The target was ADP-ribosylation factor 1 from Brassica rapa subsp. pekinensis.

Target sequence: GILFTRMFSSVFGNKEARILVLGLDNAGKTTILYRLQMGEVVSTIPTIGFNVETVQYNNIKFQVWDLGGQTSIRPYWRCYFPNTQAVIYVVDSSDTDRIGVAKEEFHAILEEEELKGAVVLIFANKQDLPGALDDAAVTEALELHKIKSRQWAIFKTCAVKGEGLFEGLDWLSNTLKSGSG

Starting minibinder sequence: GEAEELKAELREARAVYRKRREEEIKAFDRLKEADARGASRKEIKRREKEFGDRYQAAEDAVIELQNLFREAREFPDDPELQALVEEIKAEMKQ

Here is the predicted structure of the unmutated complex.
Amino acid sequence: GILFTRMFSSVFGNKEARILVLGLDNAGKTTILYRLQMGEVVSTIPTIGFNVETVQYNNIKFQVWDLGGQTSIRPYWRCYFPNTQAVIYVVDSSDTDRIGVAKEEFHAILEEEELKGAVVLIFANKQDLPGALDDAAVTEALELHKIKSRQWAIFKTCAVKGEGLFEGLDWLSNTLKSGSG
Amino acid sequence: GEAEELKAELREARAVYRKRREEEIKAFDRLKEADARGASRKEIKRREKEFGDRYQAAEDAVIELQNLFREAREFPDDPELQALVEEIKAEMKQ
Repeated sequence: GILFTRMFSSVFGNKEARILVLGLDNAGKTTILYRLQMGEVVSTIPTIGFNVETVQYNNIKFQVWDLGGQTSIRPYWRCYFPNTQAVIYVVDSSDTDRIGVAKEEFHAILEEEELKGAVVLIFANKQDLPGALDDAAVTEALELHKIKSRQWAIFKTCAVKGEGLFEGLDWLSNTLKSGSG
Repeated sequence: GEAEELKAELREARAVYRKRREEEIKAFDRLKEADARGASRKEIKRREKEFGDRYQAAEDAVIELQNLFREAREFPDDPELQALVEEIKAEMKQ
């Protein structure tokens, strides 16, 4: 709460900003969102019928989108992404059966025009589970080396224990500060 | 008192939320209809902007409700207030 509040207190000044938290279902996105704020997360189901959870901090909206692998809404993603400064992509590192699907979704999201300038933070989550891939293995599996013309970083996390979140979000806040000039 | 004022604010914010969500739905329907009939790229971009604008307006209404829900936590022993908050939260998930 207070720690993350200090982290982002000066990043965008008075500009409105959006940070999207994306990833396949069960990756740990909601747990991360709850860790960012002081207990008030609001859930909605907008017109397209997928769940959106939002936490507001000053002029920044942190939003979890549960896309659930829905390809039918991809034509409309651009309508939702204005003012998106960053994407946090959360991966279940233990779910090796679906990491290829995660790769395809991740790169498709990065191709959206409205997200072209967004900074990318990857959380290789669920490091507490047996068989979890480490950050190097997730980097290879998601083909993160193909990311061009934008800043990105990957961190190992266990969202249920809160491990790794501060380090990743600290990197994100510092990267956004240096790039907002 | 403060709790009664908060109930009034919640009801007003709920009404704004409903109106903006209705406008969002209408804008989405217009976009879908234009897309289905093969409308020009210029019309599609206009409809996308209209829908996006209405979505943003509804998000702002959600944020206002979120702020009021946080304030309502200061009155945990007001059962009418707490019931109103839960009623609105349930509505937002529909």

All structures and binding outcomes below were computed, not measured, and would need experimental confirmation.

## Step 1: E33D and Y55F

Against the starting design, E33D with Y55F likely won on binding by a wide margin, and the variant became the current lead. Binder Tyr55, on helix 2, had rested against target Pro46 and Tyr80. Phenylalanine kept both and also reached target Val52 and Trp65, suggesting that this nonpolar patch preferred a ring without a hydroxyl. Binder position 33, on helix 1, made no lasting contact either way, although neither mutation was tested alone.

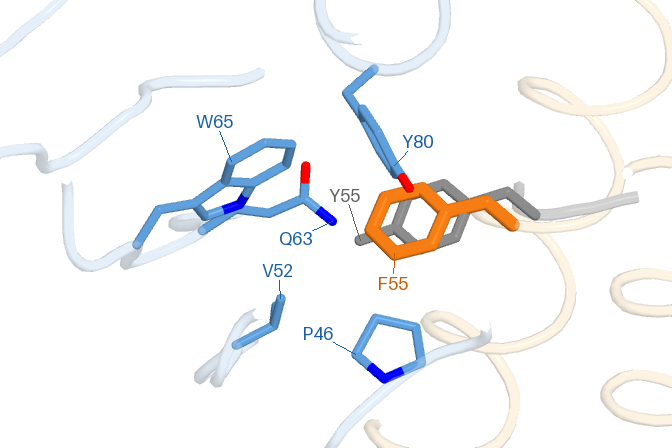
Y55F (old side chain gray, new orange) with target Pro46, Val52, Gln63, Trp65 and Tyr80 (blue). In every panel, a dashed line is a polar contact in that particular model; some don't hold up in repeat predictions, and the text doesn't count them.

## Step 2: I25K and Q56E

For I25K with Q56E, predicted affinity diminished versus the current lead, which was retained. On helix 1, binder Lys25 kept isoleucine's contact with target Thr47 and added a hydrogen bond through its own backbone. On helix 2, Glu56 traded hydrogen bonds to target Lys61 and Gln63 for salt bridges to target Arg18 and Lys61. Binder Glu24 and Glu59 each lost a hydrogen bond, perhaps offsetting the charge pairing.

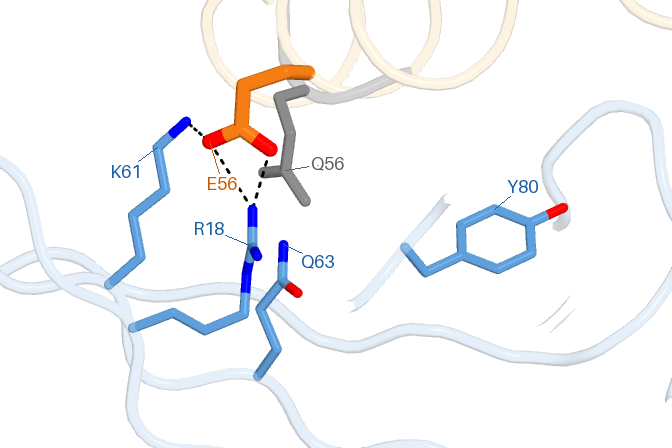
Q56E with target Arg18, Lys61 and Gln63.

## Step 3: I25K and K93R

I25K with K93R was flagged as leaving predicted affinity about the same, and was not kept. Binder Lys25 again hydrogen-bonded to target Thr47 through its backbone. On helix 3, Lys93 had leaned on target Val42, whereas arginine only grazed target Val42, Ser43 and Ile45. Preserving the positive charge may have limited the effect.

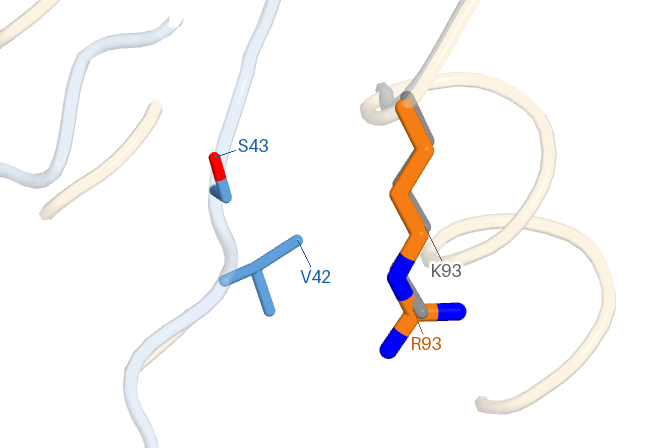
K93R with target Val42 and Ser43.

## Step 4: F51L, E59Q, E74Q and K93R

Introducing F51L, E59Q, E74Q and K93R slightly increased predicted affinity, and all four entered the current lead. On binder helix 2, the smaller Leu51 kept target Cys79 but lost target Tyr80, while Gln59 preserved hydrogen bonds to target Thr44 and Thr54. Binder position 74 remained without a stable contact, and Arg93 again touched only lightly. The contacts did not explain the small gain.

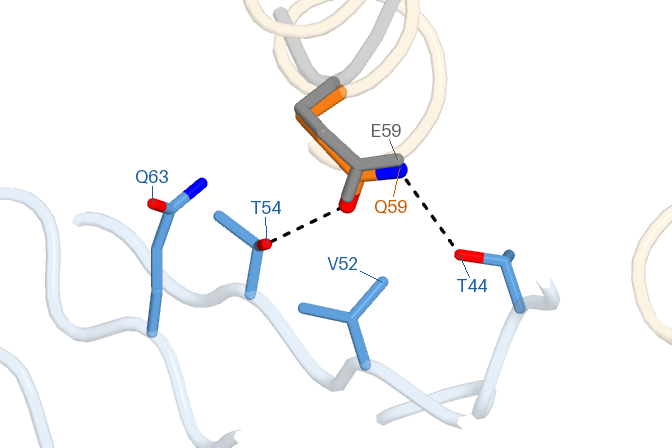
E59Q with target Thr44, Val52, Thr54 and Gln63.

## Step 5: F55M and I63L

When F55M and I63L were introduced, predicted binding declined sharply, and both were discarded. Binder Phe55 had filled the nonpolar patch around target Trp65, and Ile63, further along helix 2, had lain against target Thr54 and Gln56. The variant could not be placed reliably on the target. Flexible methionine may have been a poor substitute for a flat ring, but the altered branching at binder position 63 could also have mattered.

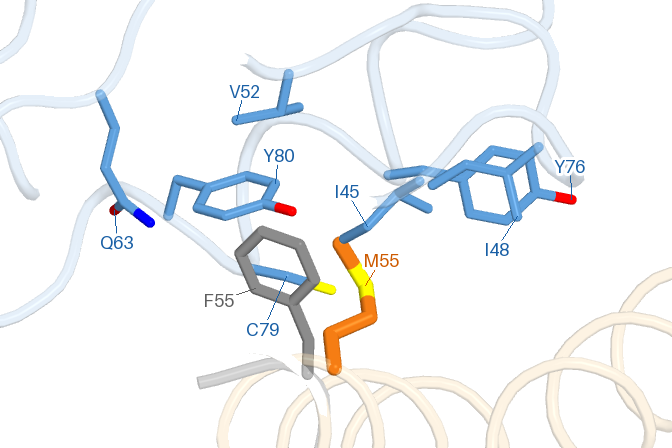
F55M with target Ile45, Ile48, Val52 and Tyr80.

## Step 6: F28N, R41E, F55Q and R70T

With F28N, R41E, F55Q and R70T, the binder was predicted to grip the target far worse, and the current lead stood. Binder Phe28, on helix 1, had nestled against target Thr47, Ile48 and Tyr76. On helix 2, Arg41 had sat near the like-charged target Arg78, and Arg70 had skimmed target Gln37 and Glu40. No dependable binding geometry emerged. Replacing both phenylalanines with polar amides plausibly outweighed any relief of charge repulsion.

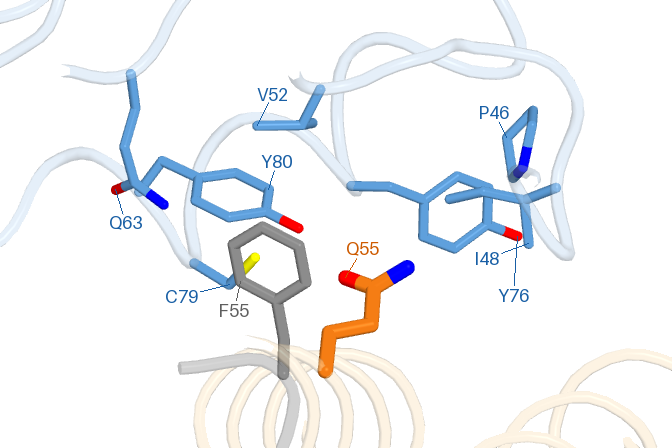
F55Q with target Pro46, Val52 and Tyr80.

## Step 7: G52V and R93A

Against the current lead, G52V with R93A likely lost heavily on binding and was dropped. Binder Val52, on helix 2, pressed on target Cys79, which glycine had only brushed, while binder Ala93 remained marginal like the arginine before it. Binder Phe28 lost target Thr47 and binder Phe55 lost target Pro46, so the valine's bulk may have unseated these rings.

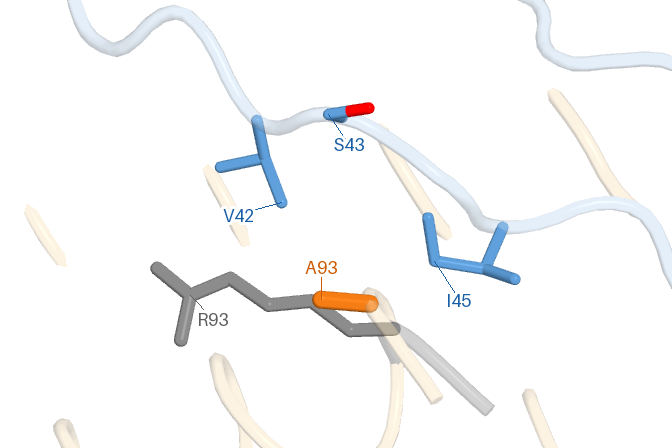
R93A with target Val42, Ser43 and Ile45.

## Step 8: R73K and Q94W

For R73K with Q94W, computed affinity fell below that of the current lead, so neither was kept. Binder Lys73, on helix 2, retained the salt bridge to target Glu40 but lost arginine's packing against it. At the binder's C-terminus, tryptophan turned a faint contact with target Ile45 into a fuller one. Binder Gln66 also lost target Glu40, so looser packing there may have contributed.

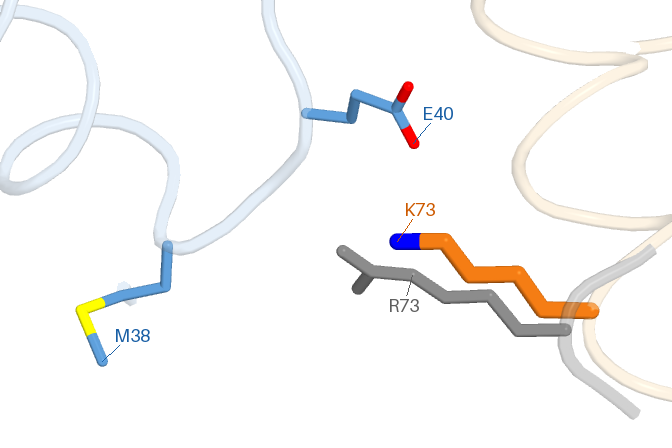
R73K with target Met38 and Glu40.

## Step 9: Q59Y, V62H, I63K and R93Y

The combination of Q59Y, V62H, I63K and R93Y was flagged for a large predicted affinity loss and set aside. Binder Gln59, Val62 and Ile63 had formed a face of helix 2 against target Thr44, Thr54 and Gln56, while binder Arg93 had been peripheral. The new complex was too uncertain to interpret, but two rings and a charge may have fitted that face poorly.

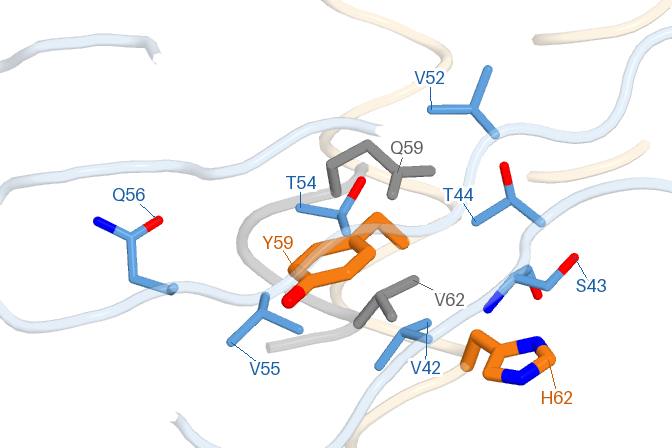
Q59Y and V62H with target Val42, Thr44, Thr54 and Gln56.

## Step 10: I25K and Q56E

Introducing I25K and Q56E increased predicted affinity this time, and both joined the current lead. Binder Glu56 again replaced glutamine's hydrogen bonds with salt bridges to target Arg18 and Lys61, while binder Lys25 touched target Thr47 more lightly than isoleucine had. Unlike in step 2, the binder carried the mutations of step 4. Among these, E59Q had removed a neighboring negative charge, which may have made Glu56 easier to accommodate.

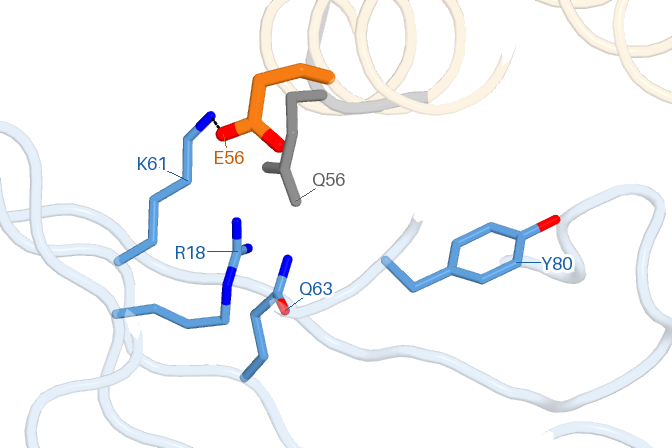
Q56E with target Arg18, Lys61 and Gln63.

## Step 11: K25L and V62H

When K25L and V62H were introduced, modelled binding declined steeply, and the pair was rejected. Binder Leu25, like lysine, scarcely reached target Thr47. Binder His62 kept valine's contact with target Thr44, adding packing against target Val42 and a hydrogen bond to the backbone of target Ser43. However, binder Leu31 lost target Tyr76 and binder Ile63 lost target Thr54, suggesting that the larger side chain disturbed the fit.

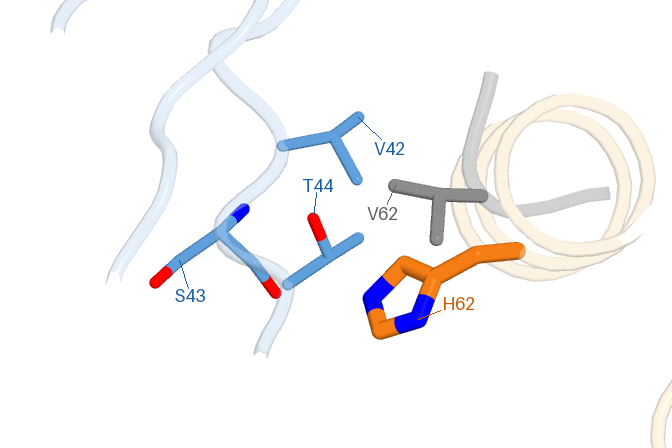
V62H with target Val42, Ser43 and Thr44.

## Step 12: R21I and Q66H

With R21I and Q66H, the binder was expected to hold the target far less tightly, and neither was adopted. On helix 1, Ile21 lost arginine's hydrogen bond to the backbone of target Ile45. On helix 2, His66 hydrogen-bonded to target Glu40 but gave up glutamine's bonds to the backbone of target Val42 and Thr54. Either loss of backbone anchoring could have been responsible.

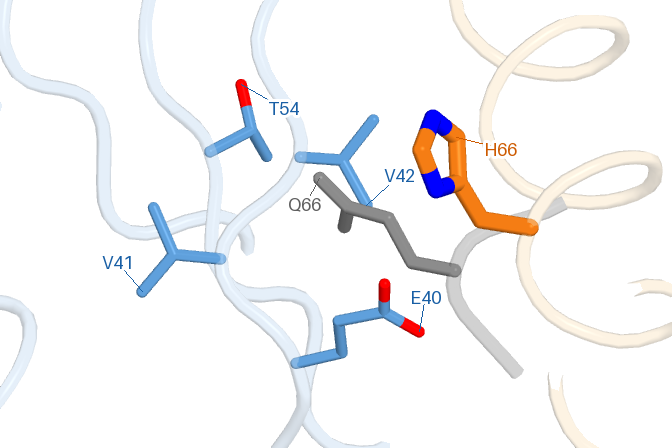
Q66H with target Glu40, Val41, Val42 and Thr54.

## Step 13: E24Y and L51F

Against the current lead, E24Y with L51F likely lost on binding by a wide margin and was not carried forward. Binder Glu24, on helix 1, had contacted target Pro46 and hydrogen-bonded to the backbone of target Thr47. Tyrosine instead engaged target Ile45, Ile48 and Tyr80. Binder Phe51 added target Ile48 to leucine's contacts with target Cys79 and Tyr80. The binder shifted, and its Arg21, Phe28 and Phe55 lost contacts that the new ones apparently could not replace.

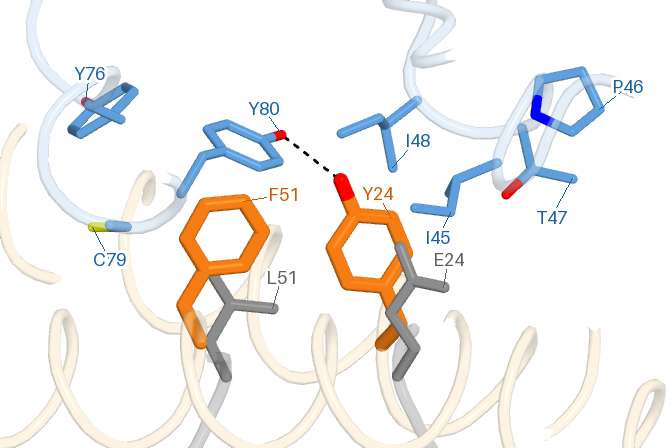
E24Y and L51F with target Ile45, Pro46, Thr47, Ile48, Cys79 and Tyr80.

## Step 14: Q59L and Q94L

For Q59L with Q94L, predicted affinity was greatly diminished, leaving the current lead unchanged. Binder Leu59 lay against target Thr54 and Lys61 but could not supply glutamine's hydrogen bond to the threonine. Binder position 94 moved from grazing target Ile45 to resting on target Ser43. Binder Val62 and Ile63 exchanged their threonine contacts for target Val42, suggesting that helix 2 had slipped.

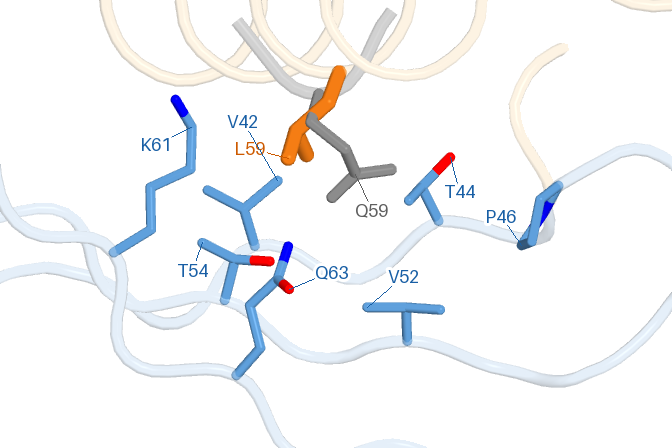
Q59L with target Thr44, Thr54 and Lys61.

## Final design

The best design came from step 10 and carried I25K, E33D, F51L, Y55F, Q56E, E59Q, E74Q and K93R. It was predicted to bind far better than the start, with moderate confidence in the modelled interface.

Final sequence: GEAEELKAELREARAVYRKRREEEKKAFDRLKDADARGASRKEIKRREKELGDRFEAAQDAVIELQNLFREARQFPDDPELQALVEEIKAEMRQ

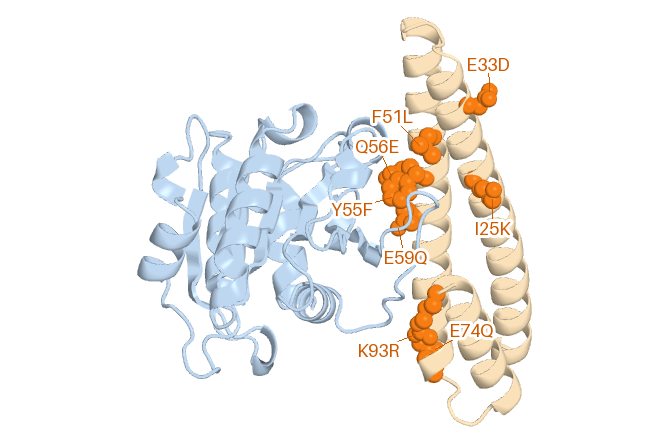
The final complex, with the target pale blue, the binder pale orange and mutated side chains as orange spheres.

The predictions favored a nonpolar center, with binder Phe28 against target Ile48 and Tyr76, binder Leu51 against target Cys79 and Tyr80, and binder Phe55 against target Pro46, Trp65 and Tyr80. Complementary charges surrounded it: binder Glu48 met target Arg78, binder Arg73 and Lys89 met target Glu40, and binder Glu56 met target Arg18 and Lys61, favorably only in the background containing neutral Gln59. Binder Arg21, Glu24 and Gln66 hydrogen-bonded to the target backbone, and Gln59 to target Thr54.

Although mutations were always tested in groups, the predictions argued against removing the binder's rings at 28 and 55, adding bulk at 24, 52 or 62, and giving up the hydrogen bonds made by positions 21, 59 and 66.